User: The target is Cupin, and the binder is a nanobody. Residues are numbered sequentially along each chain shown.
Target sequence: MRIIRNGLETLSGQSDWFAGPVYLDVIGTPSPTSRIMGGVVHFAPGARTAWHTHPVGQTIFVTEGVGLIQREGGTVEQVRPGDRVHIEPGENHWHGATPGCFHTQVAYQEADDTGSHTEWGRHVTDDECAG
Starting nanobody sequence: EVQLQASGGGLVQAGGSLRLSCAASRSLLSVIKAGWYRQAPGKQRELVASISYSGRTNYPDSVKGRFAISRDNAENTVYLQMNSLKPEDTAVYYCNTNYAGVSEFWGQGTQVTVSS

This is the structural model for those sequences.
């Protein structure tokens, strides 16, 4: 058992993959014996991911604020604390905060043994966020 | 903020060897993939080696069997061993690391020049 005390430097999401301020606090990293990876993702108001897929899917648990999520071909959906979102393998999607508030979610997924876990696409436009 | 310091470049005769080093200012434990890229004048930057958190490596055919990537988590350093160097390997070499799938950092380039 290892306890990692809070005090690690928060990671900033890079602009190629995120629009607006997005931050990650790492909860777990993959190892040779476990491919699970995850973190607490903090979205500033209006901040969001680009369109992307996860080869093995992703699970999201909403902890704070109001989030937005959309799968390709679907509508923009709001998500609230306590909501759980399951992204299917290969499902193109995005998520972020509403324009009016911060949004926080716990997200976890698996990386394959090459380190692949996400395929990033284009940025989400403001018109797309509006629905 | 993660800083990557690339070093080990220089002038070498064809058939020679060089070892490039990429020292990270933050632990490599959350690095899911690290890589070396190169860019010759007038060319696009190309991948020459990558290594995952599991130790799995990938190389393009142009360098396979001649280049070897490794990582040393205790030293927070990623290495590129380049053997049997050819004039066409002349380029600026860049390292990168992907932290937790959300942050990608790039080192400053180091010049490798292979004379005939």
All structures and binding effects here come from computer prediction; none has been measured. Round one changes three binder residues: R26Q in CDR1, with Y99D and G101D in CDR3. Do these mutations strengthen or weaken the complex with the target?

Advisor: They weaken it, and by a large margin in the predictions, so the starting design remains the best design so far. In that design, binder R26 hydrogen-bonds through its side chain to the backbone of the target's E9 and also contacts L11. Binder Y99 rests on the same L11, while G101 sits lightly near the target's W17, H117 and W120. The variant's own contacts can't be read reliably. A likely factor is that aspartate at 99 swaps an aromatic ring for a charge beside a greasy leucine, but the three mutations aren't separated.

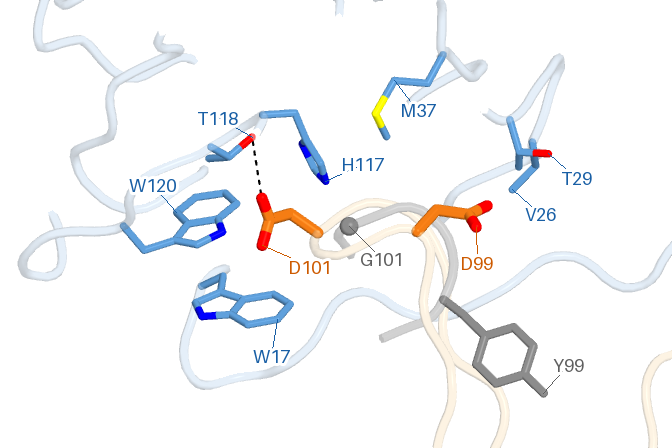
Close-up of G101D and Y99D, with the old side chains in gray, the new ones in orange and target residues including W17, H117, T118 and W120 in blue. Only one of the repeated predictions is pictured each time, with dashes for its possible hydrogen bonds; a bond that most other predictions lack is treated as absent in the text.

User: From the same starting design, take I32Y in CDR1 with N98S and Y99A in CDR3. Is it correct to say that this variant outperforms the best design so far in binding the target?

Advisor: Incorrect; it is predicted to underperform, and the best design so far stands. Binder I32 packs against the target's P30, N98 only grazes W17, and Y99 covers L11. No dependable contacts are modelled for the replacements. Alanine is much smaller than tyrosine, so lost cover over L11 may contribute, though I32Y or N98S could matter too.

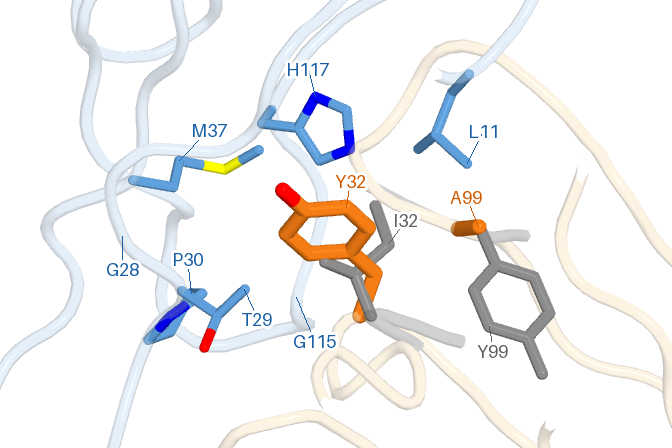
Close-up of I32Y and Y99A, with target residues including L11, P30, M37 and H117.

User: Next is Y53P in CDR2, together with Y99S and A100L in CDR3. If we swap in this variant, does the binder hold onto the target any differently?

Advisor: Yes, it is predicted to lose hold, so nothing is carried forward. Binder Y53 lies across a broad patch of the target, P30, S31 and A111 through D113 plus G115, and its side chain hydrogen-bonds to the backbone of A111 and D112. Y99 again covers L11, and A100 sits loosely near L24, V26 and M37. The variant's placement is too uncertain to show what replaces these contacts. One plausible reason is that proline and serine both give up an aromatic ring, but A100L is mixed in.

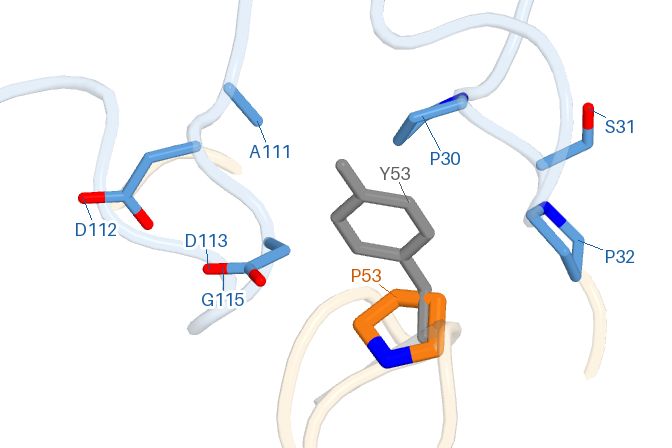
Close-up of Y53P, the variant laid onto the earlier design's pose, with target residues including P30, S31, A111, D112 and D113.

User: Now L29E and I32V in CDR1, plus S103A in CDR3. Is this combination likely to be harmful to binding?

Advisor: No, it is likely neutral: the prediction puts it level with the best design so far, which is kept. Binder L29 was only near the target's T29, whereas E29 forms a salt bridge with the target's R2. V32 still packs on P30 and now reaches M37. At 103, the serine's hydrogen bond to the backbone of S12 disappears, and alanine makes only light contact there. The backbone of binder G101 also picks up a hydrogen bond to H117. The gains and the loss may roughly cancel.

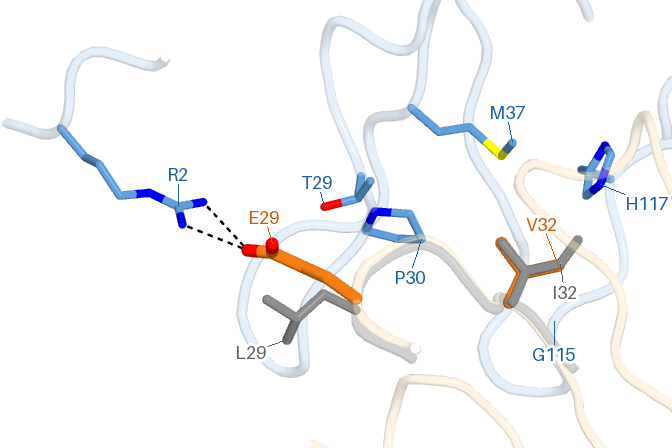
Close-up of I32V and L29E, with target residues including R2, T29, P30 and M37.

User: Still from the starting design, try S30N in CDR1, Y53N in CDR2 and E104Q in CDR3. Do they strengthen or weaken the complex?

Advisor: They are predicted to weaken it, and the best design so far is unchanged. Binder S30 merely skims the target's T29, and E104 bonds to Q14 through its own backbone, something glutamine could in principle still do. Y53 has far more at stake, with its wide contact around P30 and A111. Asparagine is polar but lacks the ring, which may be the main cost. The new contacts can't be seen clearly, so this remains an inference.

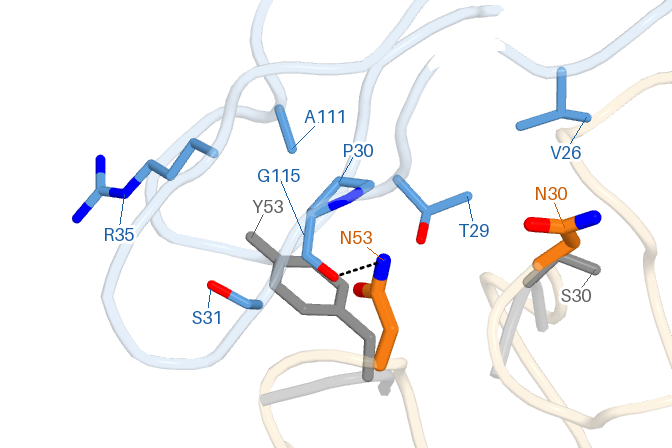
Close-up of Y53N and S30N, with target residues including V26, T29, P30, S31 and A111.

User: What about R56N in CDR2 with V102I and S103D in CDR3? Is it correct that this variant outperforms the best design so far?

Advisor: Incorrect; it is predicted to do far worse, and it is dropped. Binder R56 forms a salt bridge with the target's D113. V102 packs on L11, F18 and L24 and pairs backbone to backbone with Q14, while the side chain of S103 bonds to the backbone of S12. The variant's pose is unreliable. Aspartate at 103 may hurt by bringing a negative charge to a spot where no positive partner is seen, but the round doesn't isolate it.

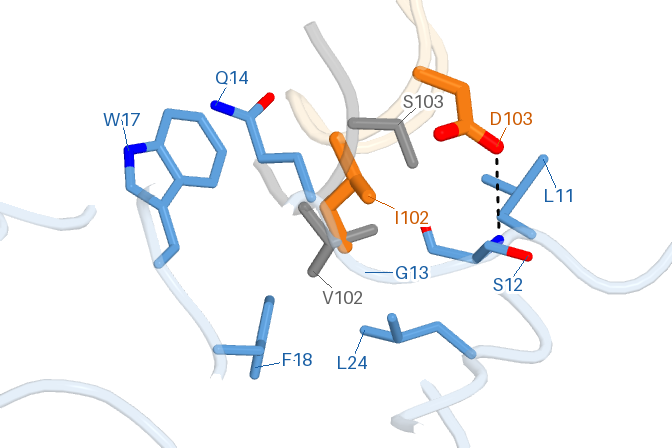
Close-up of V102I and S103D, with target residues including L11, S12, Q14, F18 and L24.

User: Take two arginines next: R26V in CDR1 and R56T in CDR2. If we swap them in, does the binder hold on any differently?

Advisor: Not really; the predicted hold is about the same, and the best design so far stays in place. V26 loses the arginine's steady contact with the target's E9 and L11. T56 gives up the salt bridge with D113, but its side chain hydrogen-bonds to that residue's backbone, and it also touches T114. Elsewhere, binder I32 gains contact with M37 and G115, N98 bonds to H117, and Y53 lets go of D113. Threonine's small polar side chain probably offsets part of the lost charge pairing.

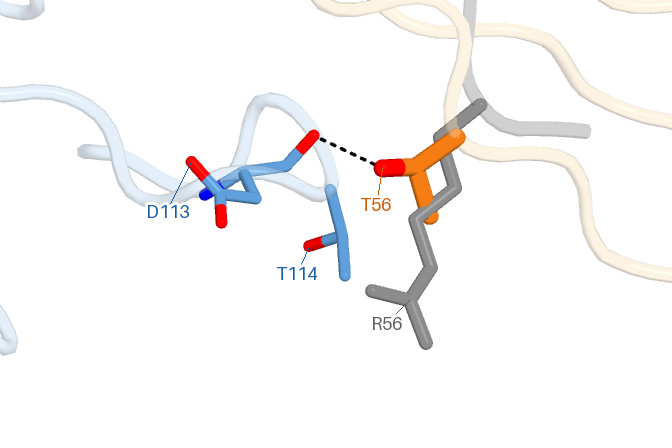
Close-up of R56T, with target residues D113 and T114.

User: Now K33R in CDR1 with Y53F and S54G in CDR2. Is this set likely to be harmful to binding?

Advisor: Yes, likely harmful according to the prediction, so it isn't kept. Binder K33 hardly meets the target's T114. Y53F keeps the ring but removes the hydroxyl that bonds to the backbone of A111 and D112. S54 uses its side chain to bond to the backbone of D113, and glycine has no side chain to do that. That loss is a reasonable suspect, but the variant's contacts are unclear and the three effects are tangled.

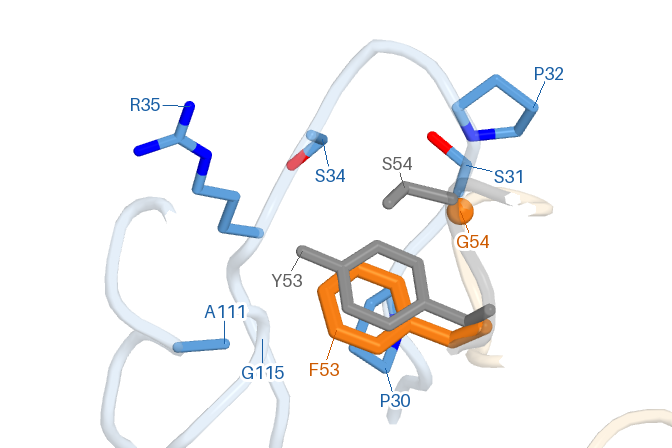
Close-up of Y53F and S54G, with target residues including P30, S31, A111 and G115.

User: Another set from the starting design: S52K and R56K in CDR2, G101L in CDR3. Do these strengthen or weaken the complex?

Advisor: They are predicted to weaken it, and the best design so far holds its place. Binder S52 bonds through its side chain to the backbone of the target's D113 and touches T114. R56K keeps the positive charge facing D113. G101 lies close to W17, H117 and W120 without pressing on them, so leucine's bulk may crowd that spot. With no trustworthy pose for the variant, S52K can't be ruled out as the cause.

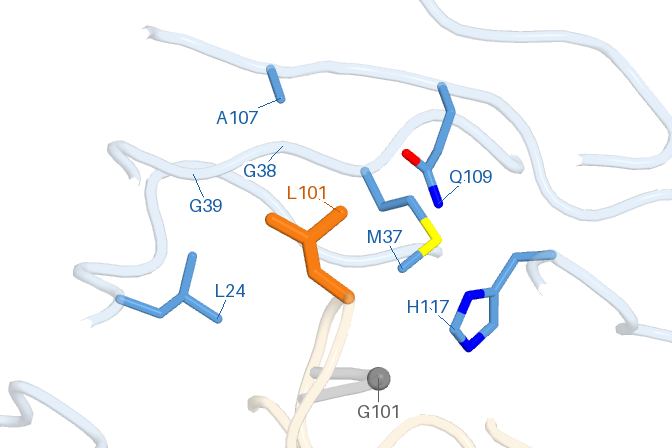
Close-up of G101L, with target residues including L24, M37, Q109 and H117.

User: Two serines go to leucine here, S52L in CDR2 and S103L in CDR3. Is it correct that the variant outperforms the best design so far?

Advisor: Incorrect; it is predicted to underperform, and the best design so far is retained. Each binder serine uses its side chain to reach target backbone: S52 at D113, S103 at S12. Leucine is bulkier and can't hydrogen-bond through its side chain, a likely mismatch at both places. The modelled contacts are too unsure to say which position costs more.

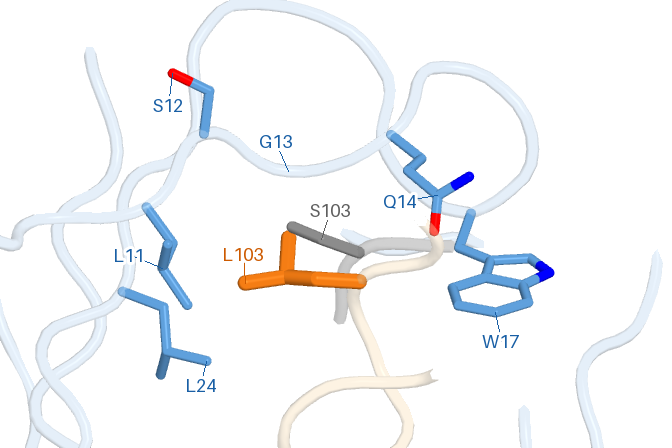
Close-up of S103L, with target residues including L11, S12, Q14, W17 and L24.

User: Next, R26S in CDR1, Y53V in CDR2 and G101R in CDR3. If we swap these in, does the binder hold onto the target any differently?

Advisor: Yes, it is predicted to lose hold, so the mutations are set aside. R26S shortens the side chain that reaches the target's E9 and L11, and G101R puts a large charged group near W17, H117 and W120. Y53V replaces the ring spread over P30, S31 and A111. Valine is smaller and not aromatic, so it probably covers less of that patch. The new contacts aren't resolved, and the blame can't be divided.

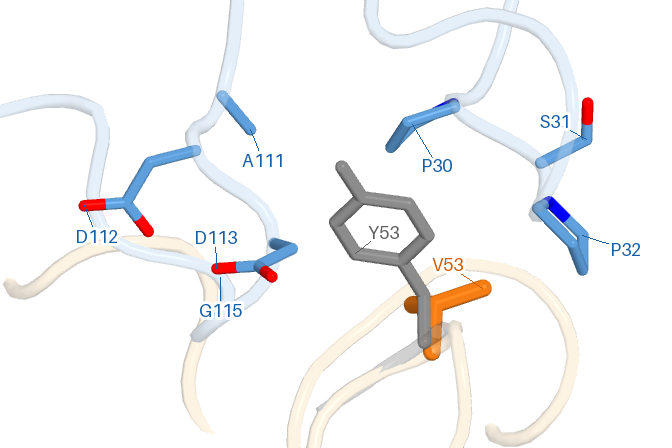
Close-up of Y53V, the variant laid onto the earlier design's pose, with target residues including P30, S31, A111, D112 and D113.

User: Consider S30G in CDR1, S52N in CDR2 and N98R in CDR3. Is this combination likely to be harmful to binding?

Advisor: Yes, likely harmful by prediction, and the best design so far doesn't change. Binder S30 and N98 have only slight contact with the target, at T29 and W17 respectively. S52 does more, bonding to the backbone of D113, yet asparagine is also polar and could hydrogen-bond. The known contacts don't explain the drop, and the variant's own are too uncertain to help.

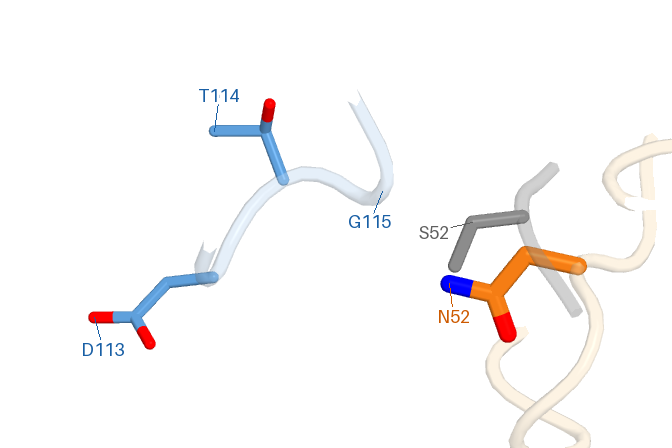
Close-up of S52N, with target residues D113, T114 and G115.

User: And K33L in CDR1 with S54T and R56K in CDR2? Do they strengthen or weaken the complex?

Advisor: They are predicted to weaken it, leaving the best design so far as it was. On paper two of the changes are mild: threonine keeps the hydroxyl that S54 offers the backbone of the target's D113, and lysine keeps R56's positive charge opposite D113's side chain. K33 scarcely meets T114. The contacts therefore single out no culprit, and no firm pose exists for the variant.

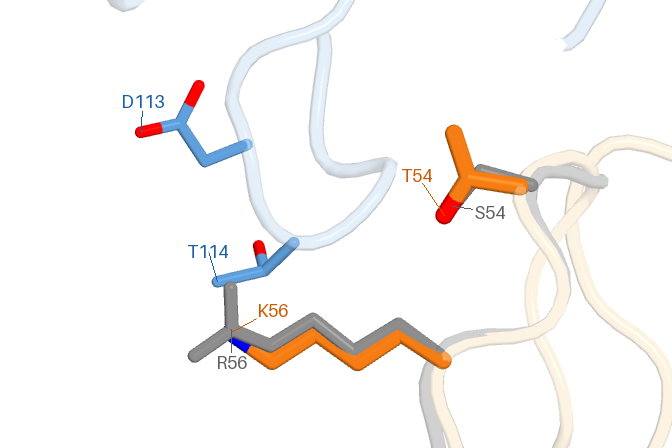
Close-up of R56K and S54T, with target residues D113 and T114.

User: Now Y53F in CDR2 is combined with G101N and V102F in CDR3. Is it correct that this variant outperforms the best design so far?

Advisor: Correct; it is predicted to outperform it, and all three mutations are carried forward. F53 loses the tyrosine's hydrogen bonds but still packs on the target's P30, S31 and A111 through D113. N101 now touches H117 and T118, with side-chain hydrogen bonds to T118. F102 reaches beyond L11, F18 and L24 to S12, G13, V22 and Y23. Binder E104 also gains W17, while I32 trades P30 for M37 and R56 loses its salt bridge. The larger aromatic at 102 probably suits this greasy region, though the round doesn't isolate it.

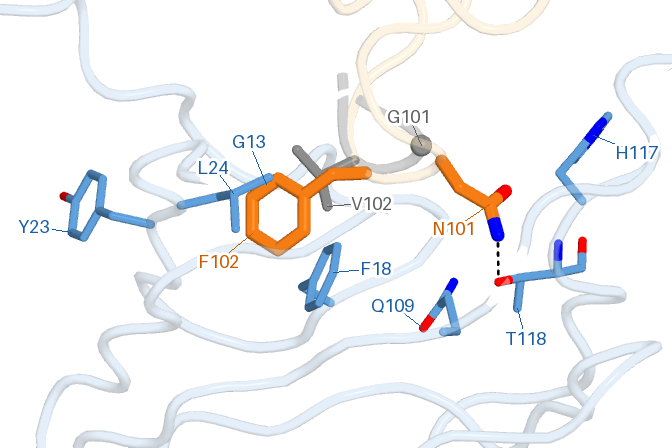
Close-up of V102F and G101N, with target residues including F18, Y23, L24, H117 and T118.

User: From that new best, change three neighbours in CDR3: N101G, F102V and S103F. If we swap them in, does the binder hold on any differently?

Advisor: Yes, it is predicted to lose hold badly, so N101, F102 and S103 stay. Two mutations restore the starting residues, giving up N101's bonds to the target's T118 and F102's broad contact from L11 to L24. The third puts a bulky ring where S103 bonds to the backbone of S12. Shrinking 102 while enlarging 103 probably disturbs the packing here, but the variant's pose is unclear and the shares can't be split.

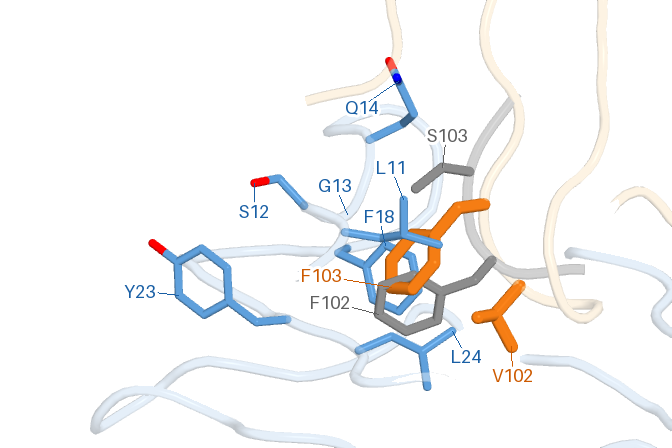
Close-up of F102V and S103F, with target residues including L11, S12, F18, Y23 and L24.

User: Next come I32V in CDR1, S52N in CDR2 and A100H in CDR3. Is this set likely to be harmful to binding?

Advisor: No, likely beneficial: the prediction ranks it better, and it becomes the best design so far. H100 turns alanine's loose contact into packing on the target's L24, V26, T29 and M37, plus a hydrogen bond to T29. V32 moves from M37 and H117 back to P30, and N52 stays as lightly placed as S52 was. The backbone of N101 also gains a bond to W120. Histidine's larger ring, able to hydrogen-bond, is a plausible source of the gain, though not a proven one.

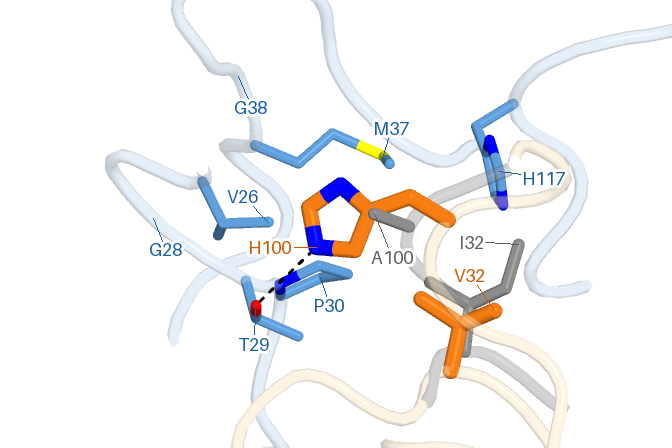
Close-up of A100H and I32V, with target residues including V26, T29, P30, M37 and H117.

User: Building on that, take S30Q in CDR1 and S103A in CDR3. Do they strengthen or weaken the complex?

Advisor: They are predicted to strengthen it, and both are kept. The contacts don't show why. Q30 packs on the target's V26, just as S30 did, and A103 loses the serine's hydrogen bond to the backbone of S12, staying only lightly near S12, Q14 and W17. What can be said is that this small side chain appears to be tolerated without that bond.

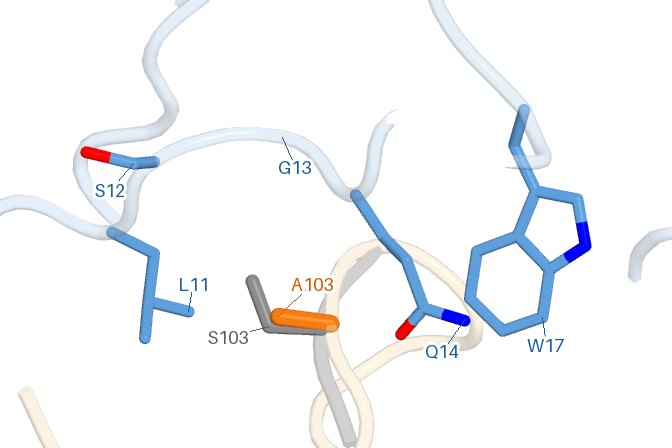
Close-up of S103A, with target residues including L11, S12, Q14 and W17.

User: From this latest best, try Y99G and N101D in CDR3. Is it correct that the variant outperforms it?

Advisor: Incorrect; it is predicted to do far worse, and the mutations are rejected. Y99 covers the target's L11, and glycine has no side chain to do so. N101 packs on H117, bonds through its side chain to the backbone of T118 and through its own backbone to W120. Aspartate is close in size but negatively charged, which may suit this spot poorly. The variant's contacts are unsettled, so the two losses can't be weighed separately.

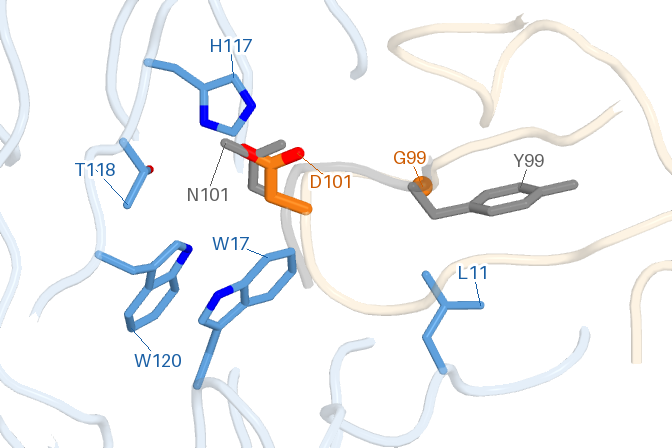
Close-up of N101D and Y99G, with target residues including L11, W17, H117, T118 and W120.

User: Which design finishes best, and what does this target want from a binder?

Advisor: The best is the one carrying S30Q, I32V, S52N, Y53F, A100H, G101N, V102F and S103A, predicted to be far better than the start, with moderate confidence in its modelled interface.
Final nanobody sequence: EVQLQASGGGLVQAGGSLRLSCAASRSLLQVVKAGWYRQAPGKQRELVASINFSGRTNYPDSVKGRFAISRDNAENTVYLQMNSLKPEDTAVYYCNTNYHNFAEFWGQGTQVTVSS

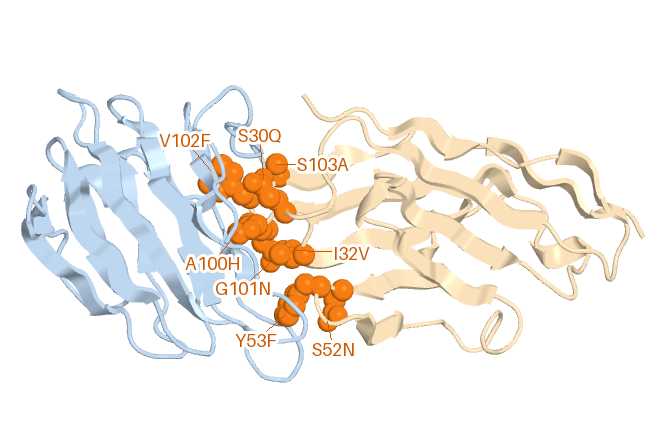
The whole final complex, with the target in pale blue, the binder in pale orange and the side chains that differ from the start as orange spheres.

The predictions favor a CDR3 that does most of the work. Keep an aromatic at 99 against the target's L11: D, A, S and G all appear in losing sets. At 100, histidine suits the pocket of L24, V26, T29 and M37. At 101, favor asparagine, neutral and polar, near H117 and T118; D, L and R all come with losses, the aspartate sets being large ones. At 102, phenylalanine fills the greasy stretch from L11 to L24. Keep 103 small: alanine is tolerated, while D, L and F travel with losses.

In CDR2, position 53 wants a flat aromatic over P30 and A111. Phenylalanine serves in the best design, though it also appears in one losing set, while P, N and V appear only in losing ones. Around D113, serine at 54 is the safer choice, and 56 is more forgiving, since threonine there holds level. In CDR1, valine at 32 is well accepted beside P30, and R26 is worth keeping for E9 and L11, though not clearly essential.

Avoid added negative charge at 99, 101 and 103, and bulk at 103. Because mutations were always made together, these are leanings to test one at a time, not settled rules.